# Tuning a minibinder against a Pedobacter DUF4377 protein

The target was a DUF4377 domain-containing protein from Pedobacter.

Target sequence: MNKHMKKITSLLIALLTITQFAKATANSEIITMEIKEHQADCTGVGPMKCYLVKYKTSKDWEYFYSGFQKFKYQEGYRYKVQVKRTQLKNVPADASSYSYEVVKVLSKKKVKAEKADAKALAFLGKYSWKLLSINNQTITNGTATMNFDMKKRIVNGNTGCNGYGGSVQFTGKNKIAFSKVVSTQMACLDSNVEGEFLKLVSLANLTYDIADQTFNLYHNQKLVAIFGLVSK

Starting minibinder sequence: MLSKQEIKEIVAIYLMIIDPEKAEALDKEENYTVTFEPADEETKKKYPNAQKMKIDYKDGSSYTFIVDFDTGEILEHTKKN

Folding the sequences together gives this model.
Amino acid sequence: MNKHMKKITSLLIALLTITQFAKATANSEIITMEIKEHQADCTGVGPMKCYLVKYKTSKDWEYFYSGFQKFKYQEGYRYKVQVKRTQLKNVPADASSYSYEVVKVLSKKKVKAEKADAKALAFLGKYSWKLLSINNQTITNGTATMNFDMKKRIVNGNTGCNGYGGSVQFTGKNKIAFSKVVSTQMACLDSNVEGEFLKLVSLANLTYDIADQTFNLYHNQKLVAIFGLVSK
Amino acid sequence: MLSKQEIKEIVAIYLMIIDPEKAEALDKEENYTVTFEPADEETKKKYPNAQKMKIDYKDGSSYTFIVDFDTGEILEHTKKN
Repeated sequence: MNKHMKKITSLLIALLTITQFAKATANSEIITMEIKEHQADCTGVGPMKCYLVKYKTSKDWEYFYSGFQKFKYQEGYRYKVQVKRTQLKNVPADASSYSYEVVKVLSKKKVKAEKADAKALAFLGKYSWKLLSINNQTITNGTATMNFDMKKRIVNGNTGCNGYGGSVQFTGKNKIAFSKVVSTQMACLDSNVEGEFLKLVSLANLTYDIADQTFNLYHNQKLVAIFGLVSK
Repeated sequence: MLSKQEIKEIVAIYLMIIDPEKAEALDKEENYTVTFEPADEETKKKYPNAQKMKIDYKDGSSYTFIVDFDTGEILEHTKKN
């Protein structure tokens, strides 16, 4: 910092001659940043999505609550950029003091999409699964089942009452999604799991894991269902 | 409203539940023909966008499904051998 001041005296004279022709009055600097291949949920003035960035001195990814001008962000790509950071004048107290303009993209690299463990998916497809608990309730009678056809990306089984089938997608490290779920329409006994099970498979933002011969579903990182392994 | 392609996919999955052999026949397009027409007027009173989807197989058998295009609900089905 203080070495900056001593050298600035000579540089300041040169900058004064250059600034006679400058049209901008803003304090600006060029900084190098990395931008992560995905955004994250964050809280600014309210709920929002933030970029994740690293500066040269950053130890880890930091939330970035501003936007980037002249930048077309593409999900799945890691960027290294040079950014013109300009200090803004007369900014409201709850607004950013800076604007950020990407002046050069130093690199744009596709990050390999995280993939589900192939052995885990093969294991899911090898066995049948019975629902052991849902929404913190243990199922003792008439439970639901799941069978996975990993080649056709299909799930089927029993809802605890009716036969059902649907499409299944495994994305990223541990994301699972069901779609196009249909079932037969037999009359059910009053006490059955069908409604809760069909609601479960309609949820967005499901993740899974496999532990101790259980297949576990999470909704927004909360455990919502446990399935136990059974033979086919 | 769901597309005809989306409805075909739903019906194929449903058919796998009730008649796996006829569902497997759908893997090869030369084995079948699909047609759509509006559902009858009685059905449309409750389900204005319901359609009849008919699958005709090369062996002369057929399936007919009544499907609500708003939701993808299969309202009924009929098999003819």

All structures and binding outcomes described here were computed rather than measured.

## 1. I13E

The first mutant put glutamate in place of I13, on the binder's first helix, which had rested against the target's strand residues G165 and G166 and loop residue V182. The result for I13E: predicted binding went down sharply, and the starting design was kept.

No reliable bound arrangement emerged. Glycines leave a strand's backbone exposed, and pressing a carboxylate onto it probably cost hydration without enough in return.

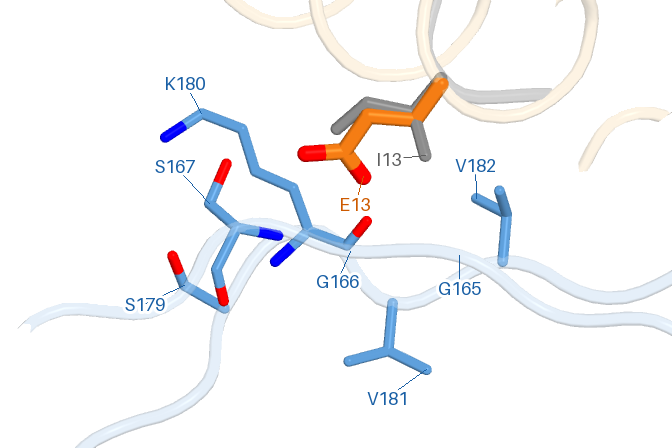
I13E laid onto the earlier design's pose, with the old side chain in gray, the new one in orange and target residues, including G165, G166 and V182, in blue. In every panel, a dashed line is a polar contact in that particular model; the text goes by what most predictions agree on, which may be fewer bonds.

## 2. D27Y

Binder residue D27, on the second helix, formed a salt bridge with the target's loop residue K152 and was changed to tyrosine. Against the target, D27Y was predicted to perform better than the starting design, and it became the best design so far.

Y27 lay against K152, while the binder's E24 took over the salt bridge and its M16 also reached that lysine. The ring probably suited the hydrocarbon stretch of the lysine, leaving the charged tip to E24.

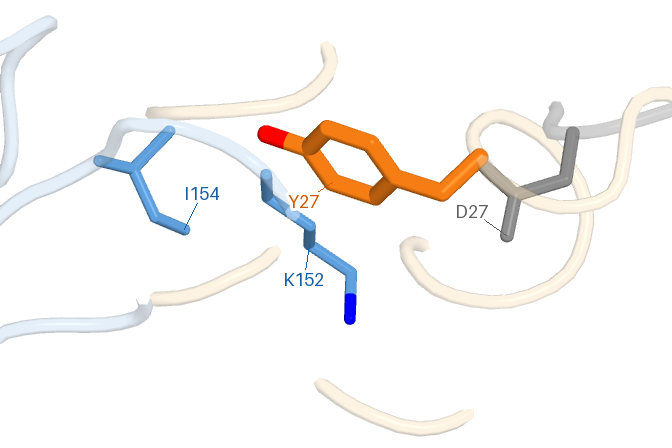
D27Y beside target residues K152 and I154.

## 3. E73V

With Y27 in place, valine replaced E73, a binder loop residue that only grazed the target's Q185. What this did to predicted binding was reduce it, so E73 stayed.

V73 brushed Q185 just as lightly, so the contacts did not explain the loss.

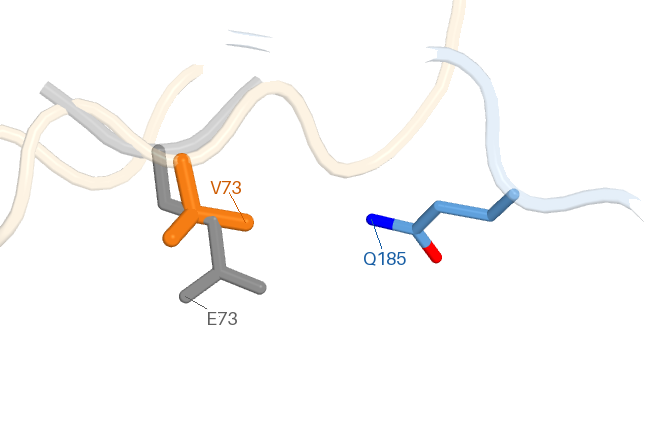
E73V near target residue Q185.

## 4. E24Q

This change swapped acid for amide at E24, the residue on the binder's second helix now paired with target K152. The resulting mutant was predicted to be a far looser binder than the best design so far and was dropped.

It could not be placed on the target with confidence. Glutamine keeps roughly the size of glutamate and can still hydrogen bond, which suggested that the negative charge was what mattered.

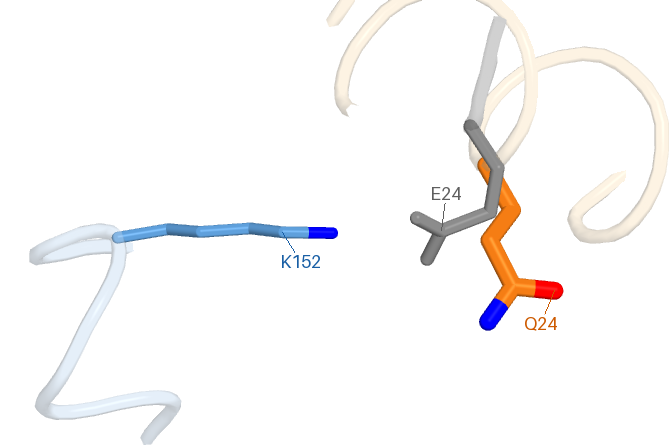
E24Q with target residue K152.

## 5. I13M

Methionine, longer and more flexible, replaced the binder's I13 over target G165, G166 and V182. With I13M, modelled binding weakened greatly, and isoleucine was retained.

The bound position was too uncertain to read contacts from. Hydrophobic character alone was apparently not enough here, and methionine may have fitted the shallow surface poorly.

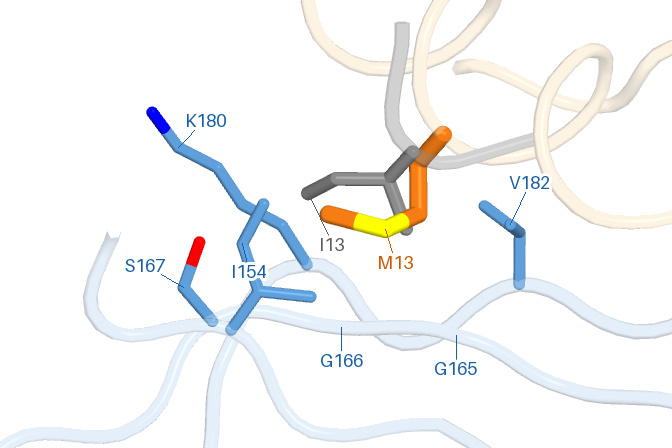
I13M among target residues including I154, G165, G166 and V182.

## 6. Y27I

The binder's Y27, which leaned on target K152, was changed to isoleucine. The verdict on I13I's neighbor helix was clear: predicted binding fell steeply, so Y27 remained.

No dependable complex was found. A shorter, beta-branched side chain probably could not cover the lysine as the ring had, and it lacked the charge that the original aspartate had offered.

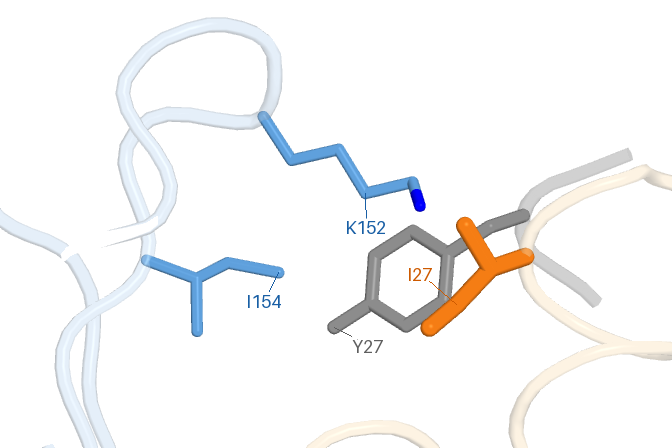
Y27I next to target residues K152 and I154.

## 7. I10V

On the binder's first helix, I10 touched the target's loop residue K180 and was trimmed to valine. Against the target, this mutant performed worse in the prediction than the best design so far and was set aside.

V10 still met K180, so no lost partner accounted for the result. Being one carbon smaller may simply have made the packing less snug.

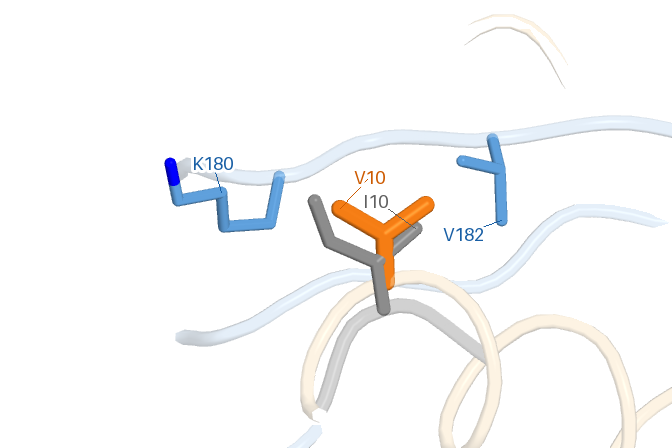
I10V with target residues K180 and V182.

## 8. E24F

Phenylalanine was tried in place of the binder's E24, the salt bridge partner of target K152. Its effect on computed binding was a large reduction, and the change was discarded.

The mutant had no convincing placement on the target. Although a ring had helped at binder position 27, a ring here removed the lysine's countercharge, which extra hydrophobic surface apparently could not replace.

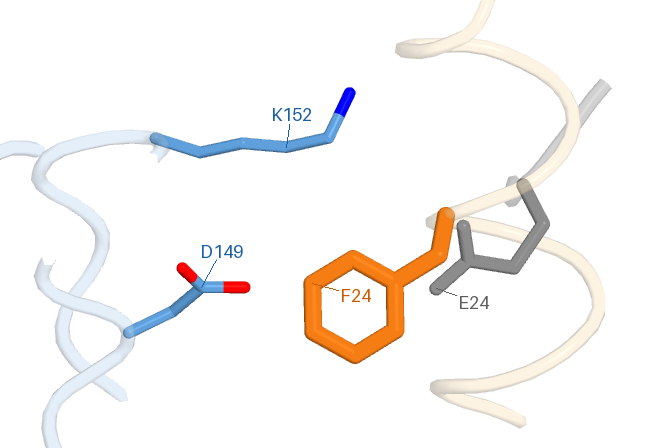
E24F near target residues D149 and K152.

## 9. M16K

M16, on the binder's first helix, lay against target K152 and the strand residue I154, and was changed to lysine. This gave a binder expected to hold far more loosely than the best design so far, so M16 was kept.

The modelled complex was unreliable. A positive charge beside target K152 would plausibly be repelled, and the nonpolar I154 offered it no compensation.

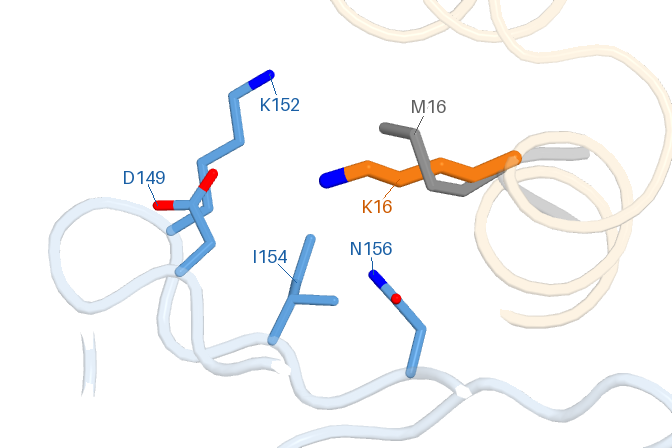
M16K among target residues D149, K152, I154 and N156.

## 10. I13T

Threonine, also beta-branched but smaller and polar, replaced the binder's I13 against target G165, G166 and V182. With I13T, predicted binding weakened severely, and the mutant went no further.

No trustworthy contacts could be assigned. Threonine probably covered less of the glycine patch, with a hydroxyl too close to the helix to reach a useful partner.

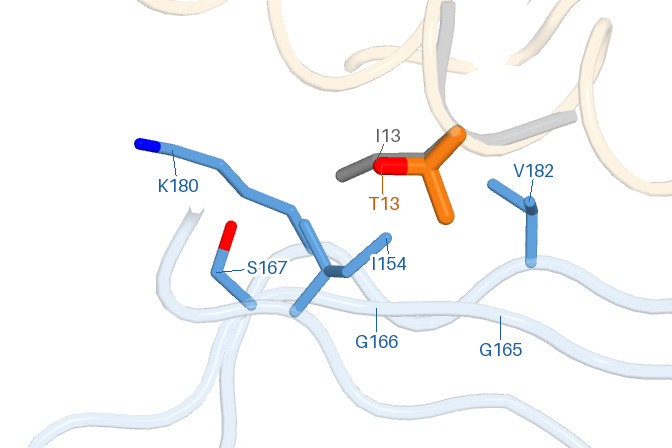
I13T facing target residues including G165, G166, S167 and V182.

## 11. E24K

This mutant reversed the charge of the binder's E24, which paired with target K152. For E24K, computed binding went far down, and glutamate stayed.

A well-defined complex was again missing. Repulsion between the lysines may have contributed, but glutamine and phenylalanine had also fared badly, so loss of the salt bridge was the simplest shared explanation.

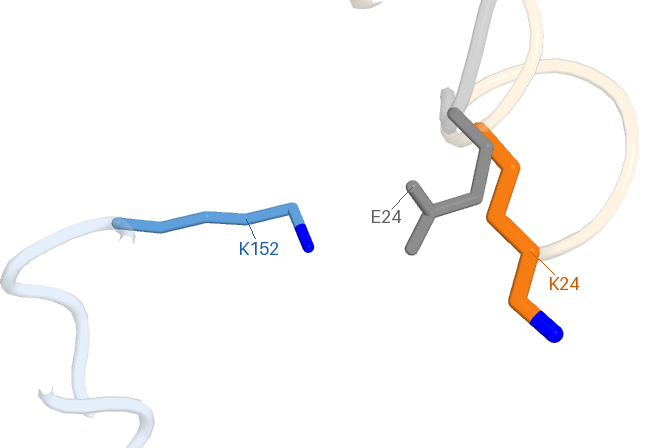
E24K laid onto the earlier design's pose, with target residue K152.

## 12. I13V

The binder's I13, still covering target G165, G166 and V182, was shortened to valine. Against the target, I13V was predicted to perform far worse than the best design so far and was not kept.

Its position on the target remained uncertain. Valine adds no polarity, so the result pointed to insufficient reach, a shortcoming threonine would have shared.

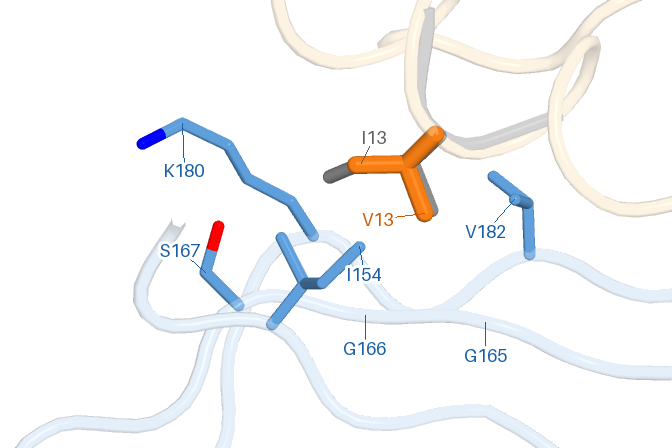
I13V laid onto the earlier design's pose, with target residues including G165, G166 and V182.

## 13. I13H

Histidine was next in place of the binder's I13, over the same target residues G165, G166 and V182. What I13H did to predicted binding was improve it greatly, and it joined D27Y in the best design so far.

H13 sat against target I154, G165, G166 and K180, and hydrogen bonded to both the backbone and side chain of S167. Elsewhere, binder E6 gained contact with target K180, binder I10 with target V182, and binder I17 with target T184. I17 let go of V182, and the binder's M16 left target K152 and I154.

A flat ring probably lay well on the glycines while presenting its nitrogens to S167. Glutamate, methionine, threonine and valine all lacked that combination of shape and hydrogen bonding, although the shifts around H13 may also have contributed.

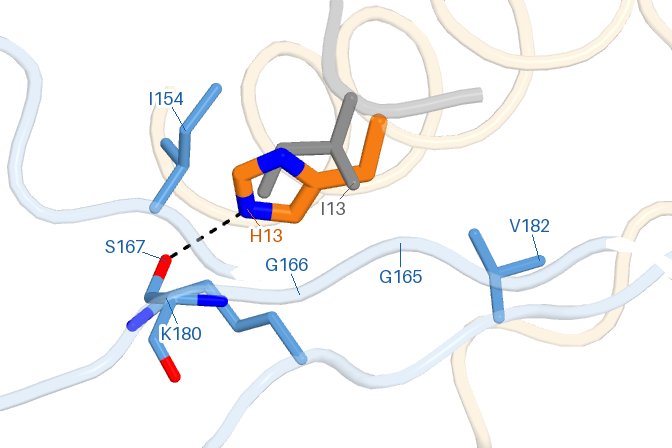
I13H with target residues I154, G165, G166, S167, K180 and V182.

## 14. Y27L

Leucine replaced the binder's Y27, which by now touched both K152 and I154 of the target. The resulting mutant was modelled as a much looser binder than the best design so far, so tyrosine was retained.

L27 kept the contact with I154 but not with K152, and the salt bridge from binder E24 disappeared too. Together with Y27I, this suggested that the tyrosine helped hold the lysine where E24 could reach it.

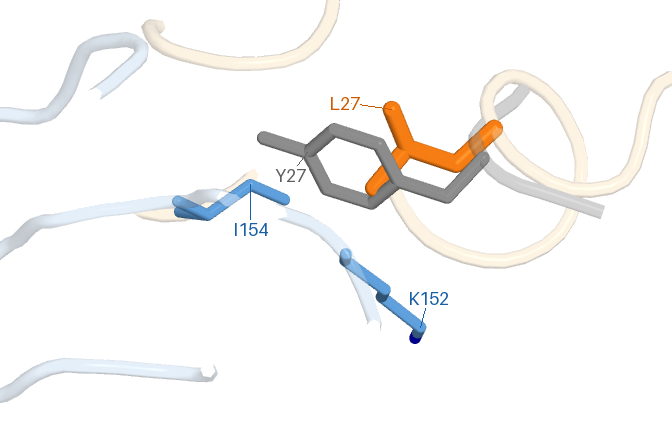
Y27L alongside target residues K152 and I154.

## 15. E6D

E6, on the binder's first helix, rested against target K180 without forming a salt bridge and was shortened to aspartate. With E6D, predicted binding improved, and the change was carried forward.

D6 kept the contact and added a salt bridge to K180. Since the charge was unchanged, the shorter side chain probably just placed its carboxylate better.

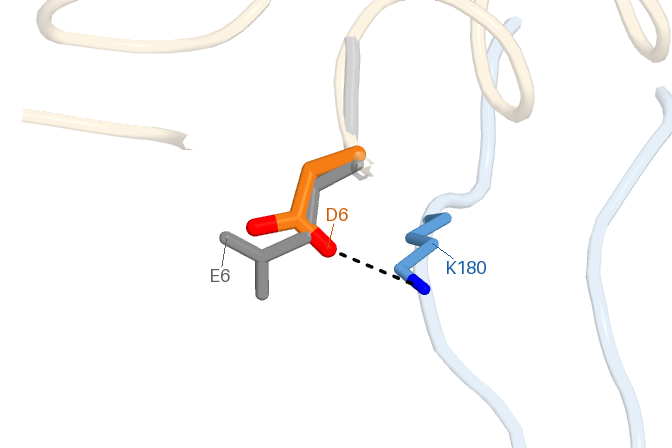
E6D beside target residue K180.

## The resulting design and what the predictions favored

The best design overall carried E6D, I13H and D27Y. It was predicted to bind far better than the start, with a confidently modelled interface.

Final sequence: MLSKQDIKEIVAHYLMIIDPEKAEALYKEENYTVTFEPADEETKKKYPNAQKMKIDYKDGSSYTFIVDFDTGEILEHTKKN

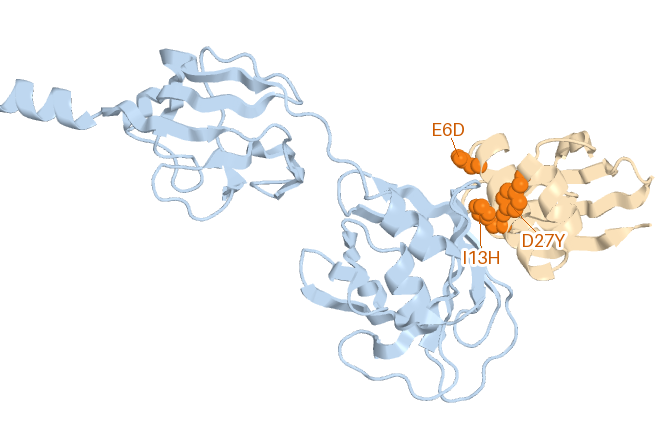
The whole final complex, with the target in pale blue, the binder in pale orange and the side chains that differ from the start as orange spheres.

The predictions favored a binder whose first helix lay across the target's glycine-rich strand and the adjacent loop. At binder position 13, histidine did best, covering target G165 and G166 while hydrogen bonding to S167. Isoleucine was workable, whereas glutamate, methionine, threonine and valine were far worse. The binder's Y14 covered target V182, S183 and T184, and its I17 met target G163, Y164, S183 and T184, though neither position was varied.

Around the target's K180 and K152, the predictions favored acids paired with packing side chains. For K180, that meant binder D6 and E9 together with I10, where isoleucine beat valine. For K152, it meant binder E24 together with the aromatic Y27, which also reached target I154.

On this evidence, the other changes to avoid in the binder were removing the negative charge at 24, putting a branched aliphatic residue at 27, placing lysine at 16 and, for reasons the contacts left open, placing valine at 73.